# Substitutions in a minibinder against a bacterial MmcQ/YjbR family protein

The target is a bacterial DNA-binding protein of the MmcQ/YjbR family.

Target sequence: MRRDFSKTEALMTSLRALCANLPGSEEYVMVHHPAFRVGKKPFAIAGLADTREEPTLTINLGPMMQGELLDDPRFVRSPYIGRHGWVTVQAKALKKVELQRLVLDSWRRVASKKHLKERDGDGIEER

Starting binder sequence: MKKEALKKVLKIVMAVISILNGEEDEEIKKIKDRILESLDGKGVDSAIKELKEVIKKKLKDYPEEAKQLFERIKKVMKEN

The predicted pose of the binder on its target:
Amino acid sequence: MRRDFSKTEALMTSLRALCANLPGSEEYVMVHHPAFRVGKKPFAIAGLADTREEPTLTINLGPMMQGELLDDPRFVRSPYIGRHGWVTVQAKALKKVELQRLVLDSWRRVASKKHLKERDGDGIEER
Amino acid sequence: MKKEALKKVLKIVMAVISILNGEEDEEIKKIKDRILESLDGKGVDSAIKELKEVIKKKLKDYPEEAKQLFERIKKVMKEN
């Protein structure tokens, strides 16, 4: 029987809403995992924890921010890829504003200069 | 047991390659299917050889990650 990925739907709904405002973002399936990418690079990956199938979020914050965040027990260094700044957290452990900030930070790290300008530069220019 | 354990390691390896290398979804599926065909047609030892070659090629710029994946393959095969 297949795993029940319906448990990630609430997380995916939130990610879709957040990523609608992130230039160049695209939803796709990364080796069975719902995910988001910008310029062909993933920045948010949804998954299920092994033991209880709780929804997880895996994001790239870079080694420096990762180091600071790992003092918080909700976050773990992602297996194999963690050396490159990836962390994993259960979605239910995040407040809505925390989810928003983490996804934005991951997108900012991965996005091109063009996409960064499309989000940030337009606001500056309008002043 | 070895076949099922290798299939689980294969998924892990392909995910790591996809994340670090940014490999296209179609290329990921093609590599995975080729290794699974070798597993079914030639057996576990041939599939492991092919998986190791993929790791070397696709993660050449990530030697520490490749090393960790080689160790995972070794551990899983000893335990199964």

All structures and binding outcomes described here were computed, and none was measured.

## L69A

Binder L69, in helix 4, rested against Y80 in a target loop. Shortening it with L69A was predicted to be highly deleterious, and the variant could not be placed reliably on the target. Alanine probably left too little hydrophobic bulk beside the tyrosine ring.

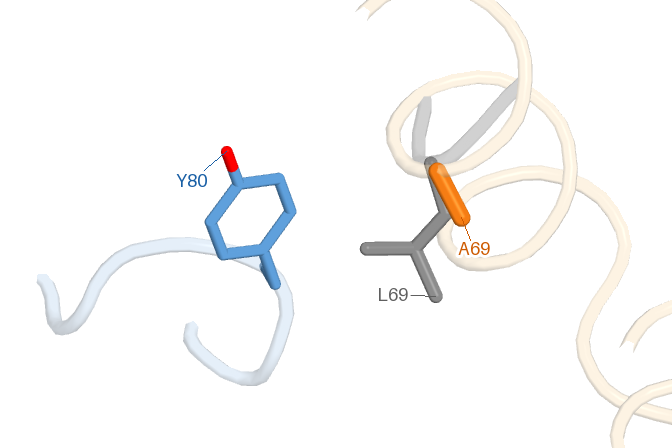
L69A overlaid on the earlier pose near target Y80, with the old side chain gray, the new one orange and target residues blue. Dashes in these pictures mark polar contacts in a single prediction; only those that persist from model to model count as bonds in the text.

## R72L

Further along helix 4, R72L replaced an arginine that hydrogen-bonded to target Y80. The modelled interaction became much weaker, with no dependable pose. Leucine cannot hydrogen-bond through its side chain and may have suited this site poorly.

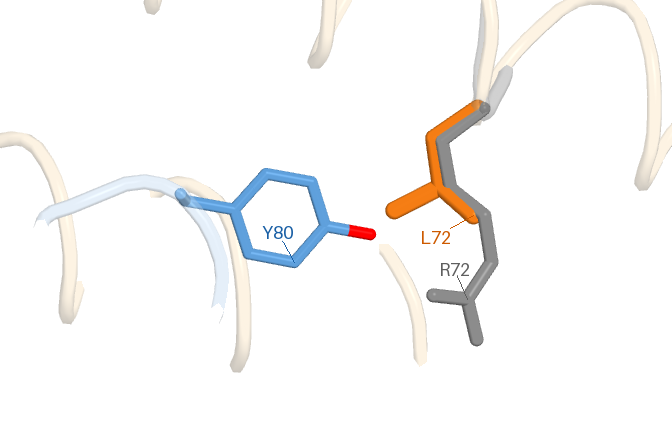
R72L overlaid on the earlier pose, with target Y80.

## A15E, I19A, D25E and E65D

In helix 1, binder A15 grazed target M30 and V31, while I19 lay against M30, P42, I45, I81 and W86. Binder D25 and E65 formed salt bridges to target R37 and R83, respectively. Substituting all four was predicted to be very damaging and left the binding mode uncertain. Stripping back I19 and placing a charge near the same hydrophobic patch were plausible causes, though neither was tested alone.

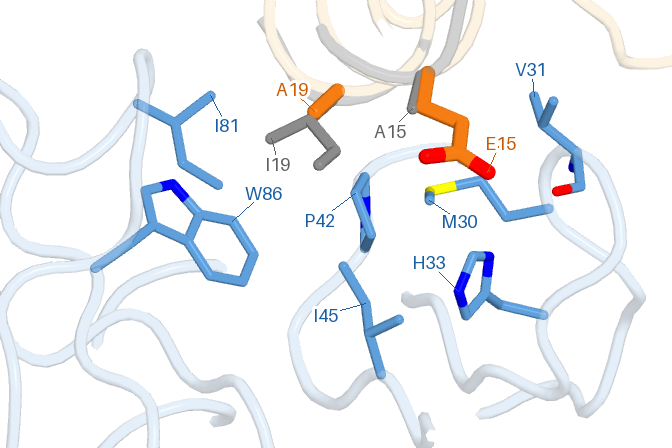
I19A and A15E overlaid on the earlier pose, with target M30, V31, I45, I81 and W86.

## E64Q and R72Q

This variant put glutamine at binder E64, which leaned on target R83, and at R72, the hydrogen-bond partner of target Y80. The pair was predicted to be neutral, so the starting design was kept. Q64 added a hydrogen bond to R83, and Q72 touched Y80 without one. The arginine's bond therefore seemed dispensable here, unless the new bond compensated for it.

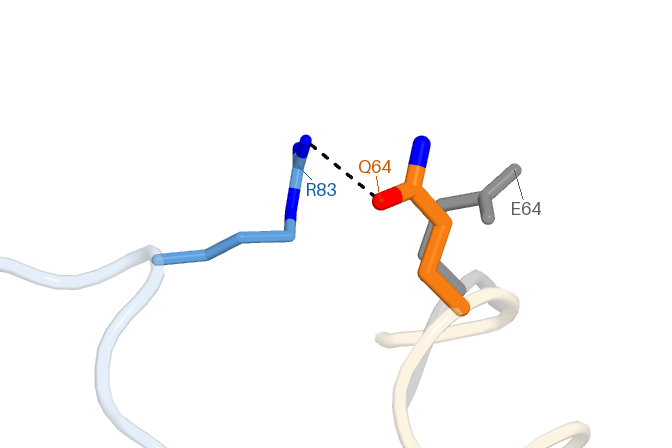
E64Q beside target R83.

## Q68W

Q68W introduced a large aromatic ring where the binder's glutamine had met target Y80. The prediction was strongly deleterious, and no credible complex emerged. Tryptophan may have been too bulky for a spot where binder I12, L69 and R72 also approached the tyrosine.

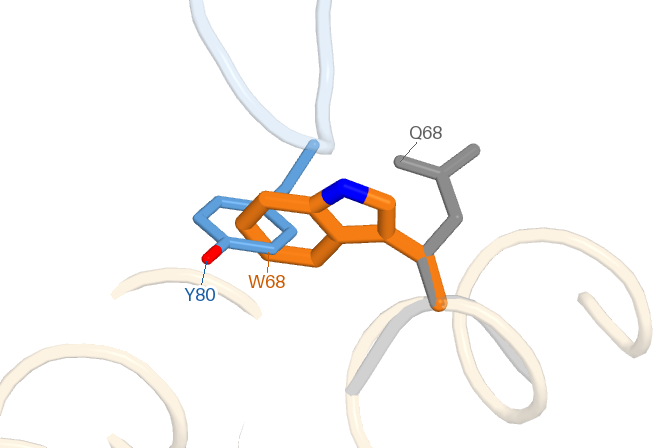
Q68W overlaid on the earlier pose, with target Y80.

## E24L and R72K

Binder E24, in a loop, formed a salt bridge with target K40, and R72 bonded to target Y80. With leucine and lysine in their places, the modelled interaction weakened sharply and the pose became unreliable. Leucine could not keep the salt bridge, but the lysine may also have contributed.

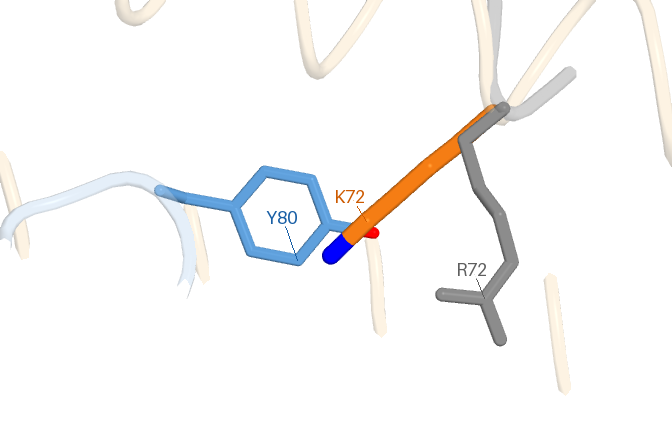
R72K overlaid on the earlier pose, with target Y80.

## K11Q, V16E, S18Q and L69W

On the binder, K11 brushed target V31 and H32, V16 contacted Y80 and I81, S18 contacted M30, and L69 met Y80. The combined substitutions were predicted to be severely damaging, with no trustworthy placement. A charge beside I81 or crowding at positions 18 and 69 could each have been responsible.

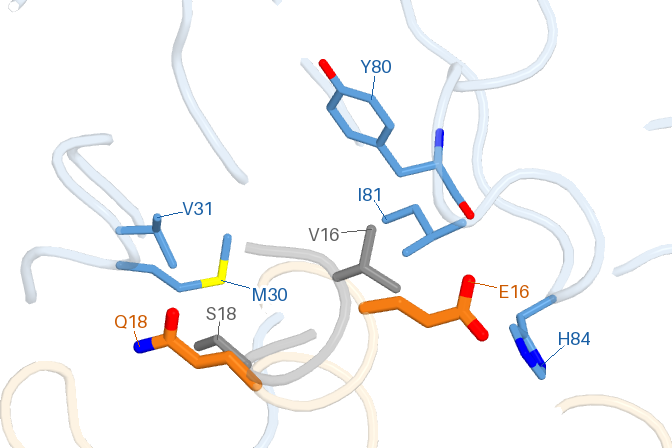
S18Q and V16E with target M30, V31, Y80, I81 and H84.

## K11H and A15Y

Both helix 1 positions had made only glancing contact, K11 with target V31 and H32, and A15 with target M30 and V31. Installing histidine and tyrosine was predicted to be beneficial, and this variant became the best design so far. H11 settled against V31 and hydrogen-bonded to target H33, while Y15 lay against M30 and H33. The rings probably filled unused space, although their separate contributions were unknown.

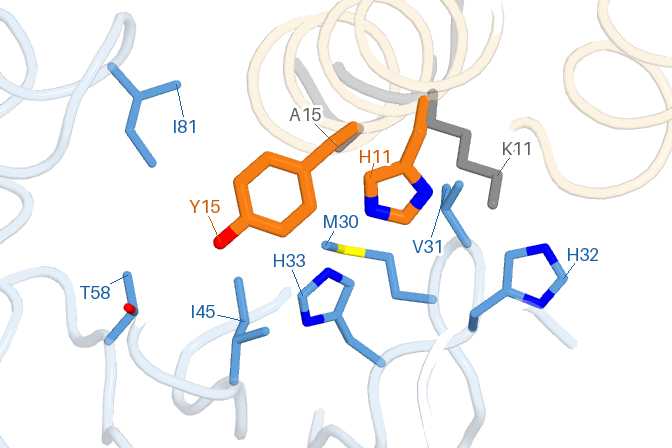
A15Y and K11H with target M30, V31, H32, H33 and I45.

## H11K, G22K, L36E and E65Q

This variant reverted binder H11, the partner of target V31 and H33, and replaced E65, which bonded to target R83 and H84. It also changed G22, barely within reach of target K40, and L36, which had no steady target contact. The modelled interaction was far weaker than in the best design so far, and its geometry was unresolved. Losing the histidine ring or the E65 charge might explain this, as might a new lysine near K40.

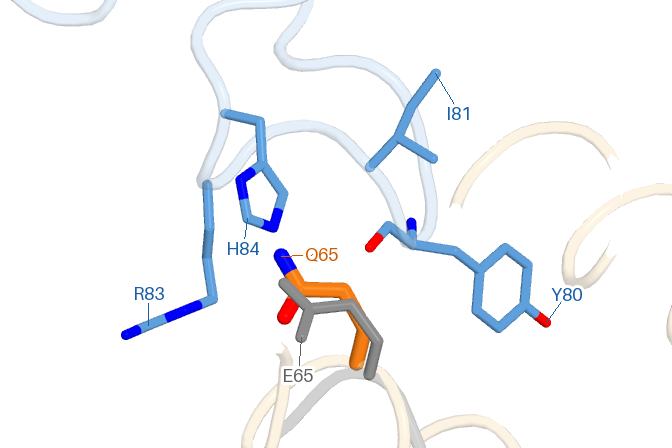
E65Q overlaid on the earlier pose, with target Y80, I81, R83 and H84.

## D25Q

In helix 2, D25Q removed the charge through which the binder paired with target R37. The substitution was predicted to be advantageous and was carried forward with H11 and Y15. Q25 lay against target Y28 and M30 and hydrogen-bonded to the backbone of V31. The longer, neutral side chain apparently gained more along this stretch than the salt bridge had provided.

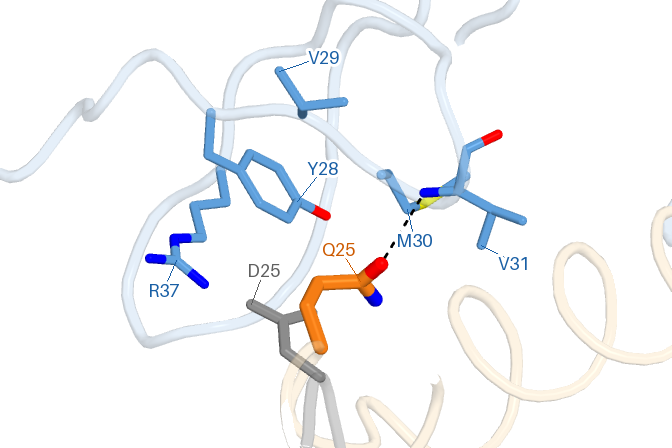
D25Q with target Y28, V29, M30, V31 and R37.

## Y15R, I19L, I28Q and E65D

Binder Y15 covered target M30 and H33, I19 sat against M30, I45, I81 and W86, I28 skimmed V31, and E65 engaged R83 and H84. Changing them together was predicted to be highly deleterious, and no convincing pose remained. The lost aromatic ring, leucine's different branching and aspartate's shorter reach were all possible causes.

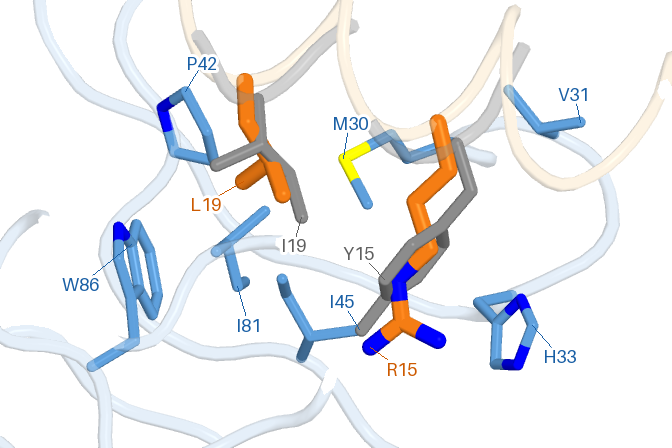
I19L and Y15R with target M30, H33, I45, I81 and W86.

## M14L and K42E

Binder M14 contacted target V31, whereas K42, in helix 2, had no lasting contact with the target. M14L and K42E were predicted to be tolerated, with essentially no change, and were not adopted. L14 still met V31 and E42 stayed out of contact, suggesting that either hydrophobic residue could serve at position 14.

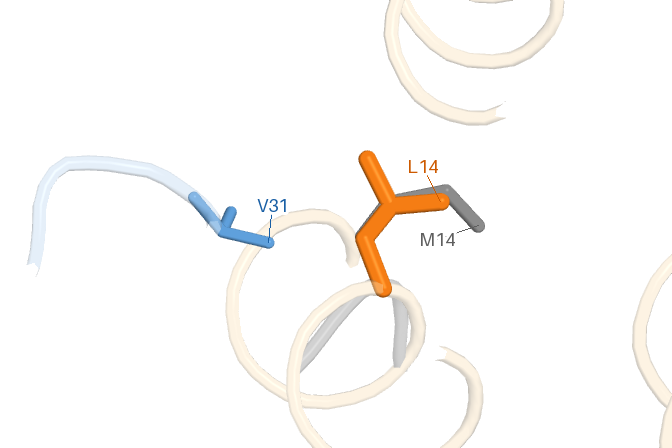
M14L beside target V31.

## Q25E

Q25E restored a negative charge where the binder's glutamine touched target Y28 and M30 and bonded to the V31 backbone. The modelled interaction got weaker. E25 only grazed target V29 and M30, and the backbone bond was gone. Since glutamine outperformed both acids, its neutral amide, which can donate a hydrogen bond, probably mattered beyond its length.

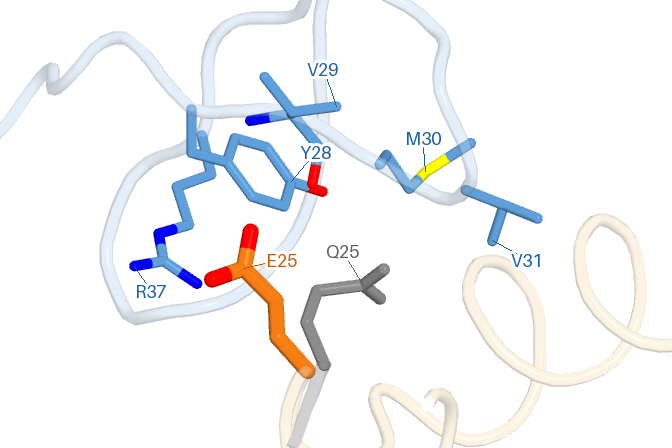
Q25E with target Y28, V29, M30, V31 and R37.

## S18M

S18M lengthened a small helix 1 side chain that sat against target M30. It was predicted to be very damaging. M18 reached both M30 and V31, but binder Q25 lost its packing against target Y28 and M30. The methionine seemed to gain contact by displacing a useful neighbour.

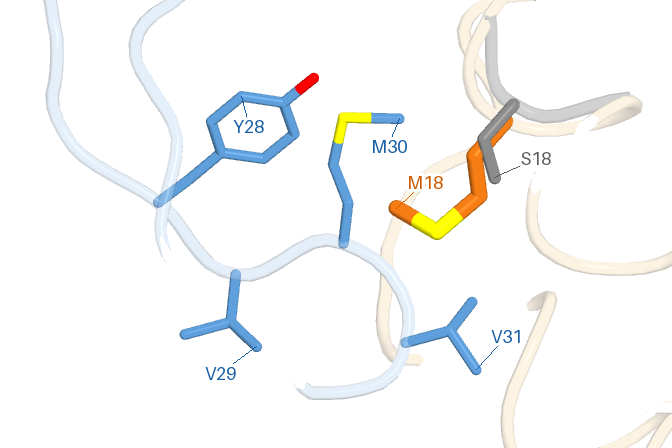
S18M with target Y28, V29, M30 and V31.

## G22S and L69V

The binder's loop residue G22 lightly touched target K40, and L69 supported target Y80. Serine and valine at these positions made the modelled interaction much weaker. S22 brushed target K40 and K41, and V69 still contacted Y80, so the contacts did not explain the drop. The loop may have needed glycine's flexibility, or valine may have fitted helix 4 poorly.

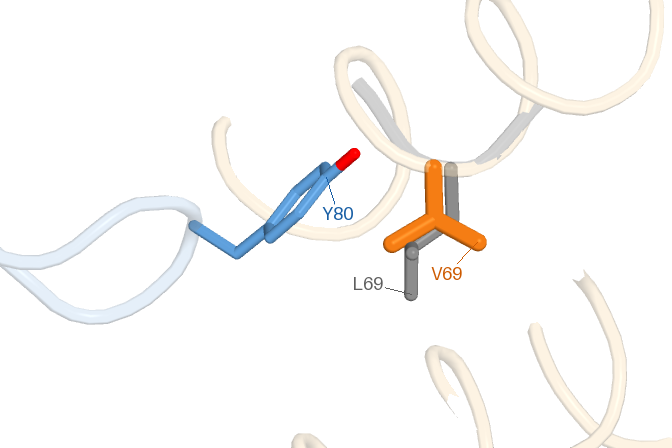
L69V beside target Y80.

## K32R, Y62F, L69K and R72E

Binder K32 hydrogen-bonded to target H32, Y62 lay against H84, and L69 rested on Y80, which R72 by now scarcely reached. This set of substitutions was predicted to be strongly deleterious and gave no reliable complex. A charge in place of L69 was a likely contributor, although the other changes could not be cleared.

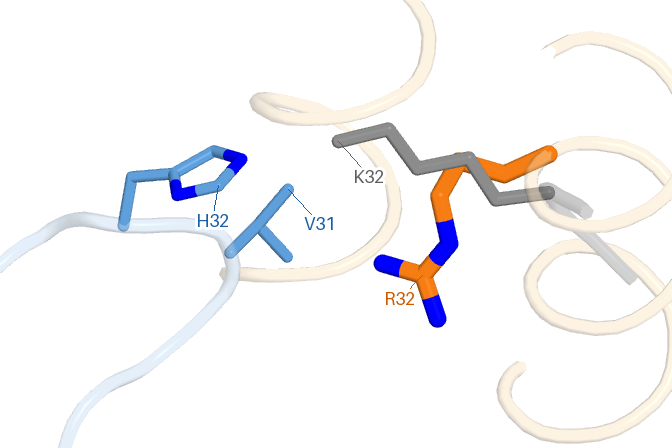
K32R overlaid on the earlier pose, with target V31 and H32.

## M14R and L69I

These substitutions altered the binder's hydrophobic contacts with target V31 and Y80, respectively. The modelled interaction weakened greatly, leaving the pose in doubt. Arginine may have been a poor partner for valine, and isoleucine, which branches closer to the backbone, may not have reproduced leucine's fit.

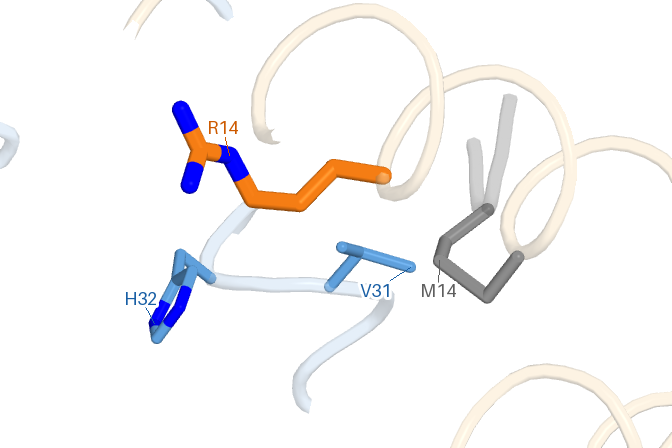
M14R overlaid on the earlier pose, with target V31 and H32.

## E65V

Binder E65 formed a salt bridge with target R83 and a hydrogen bond with H84. Replacing it with valine was predicted to be deleterious. V65 made only faint contact with target Y80 and H84. Binder E64 picked up a hydrogen bond to H84, but this apparently did not make up for the lost interactions.

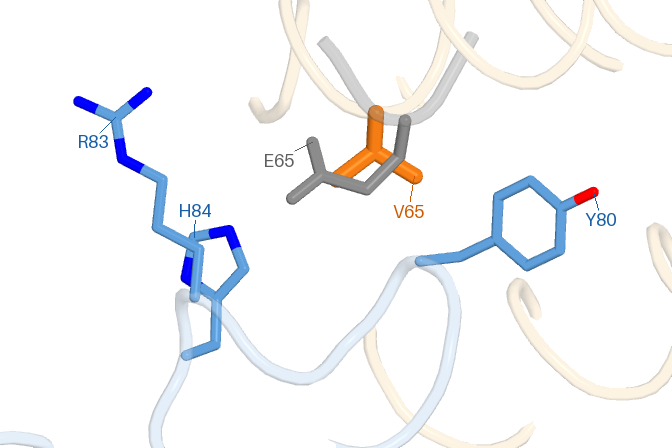
E65V with target Y80, R83 and H84.

## K8P, M14L, V16T and I19V

In binder helix 1, K8 had no steady target contact, M14 met V31, V16 met Y80 and I81, and I19 lay against M30, I45, I81 and W86. Together the substitutions were predicted to be beneficial, and all were kept. P8 stayed clear of the target, L14 retained V31, T16 only grazed Y80 and I81, and V19 kept its partners except I45. The contacts offered no clear explanation, though smaller or reshaped side chains may have let the helix seat better.

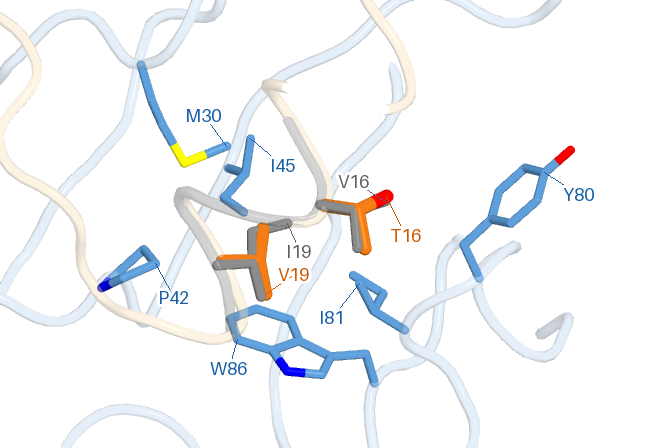
I19V and V16T with target M30, P42, I45, Y80, I81 and W86.

## What the predictions favor for this target

The best design overall carried K8P, K11H, M14L, A15Y, V16T, I19V and D25Q. Its modelled interaction was much stronger than that of the starting design, and its interface was predicted with confidence.

Final binder sequence: MKKEALKPVLHIVLYTISVLNGEEQEEIKKIKDRILESLDGKGVDSAIKELKEVIKKKLKDYPEEAKQLFERIKKVMKEN

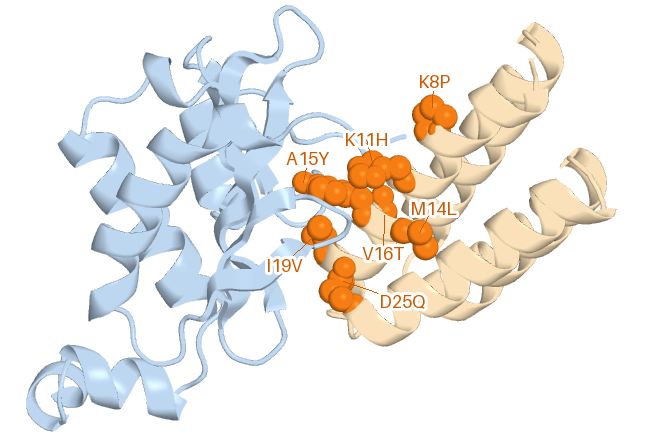
The final complex, with the target pale blue, the binder pale orange and side chains that differ from the start as orange spheres.

The predictions favored hydrophobic coverage of target M30, V31, I45, I81 and W86 by helix 1. That meant valine or isoleucine at binder position 19, leucine or methionine at 14, and the H11 and Y15 pair, which also engaged target H33. Binder L20 added contact with target I81 and H84. Beside target M30, a small residue at 18 and a neutral glutamine at 25 worked best.

Target Y80 was held by binder I12, Q68 and L69. Every variant that replaced L69 fared much worse, although only alanine was tested alone. Among the polar contacts, the predictions supported keeping binder E65 against target R83 and H84. The salt bridge from binder E24 to target K40 also persisted, but its value was never isolated.

The predictions argued against bulk at binder positions 18 and 68, an acid at 25, alanine at 69, leucine at 72 and valine at 65. Charges introduced at positions 14, 15 and 16 also appeared best avoided, though that evidence came only from combined substitutions.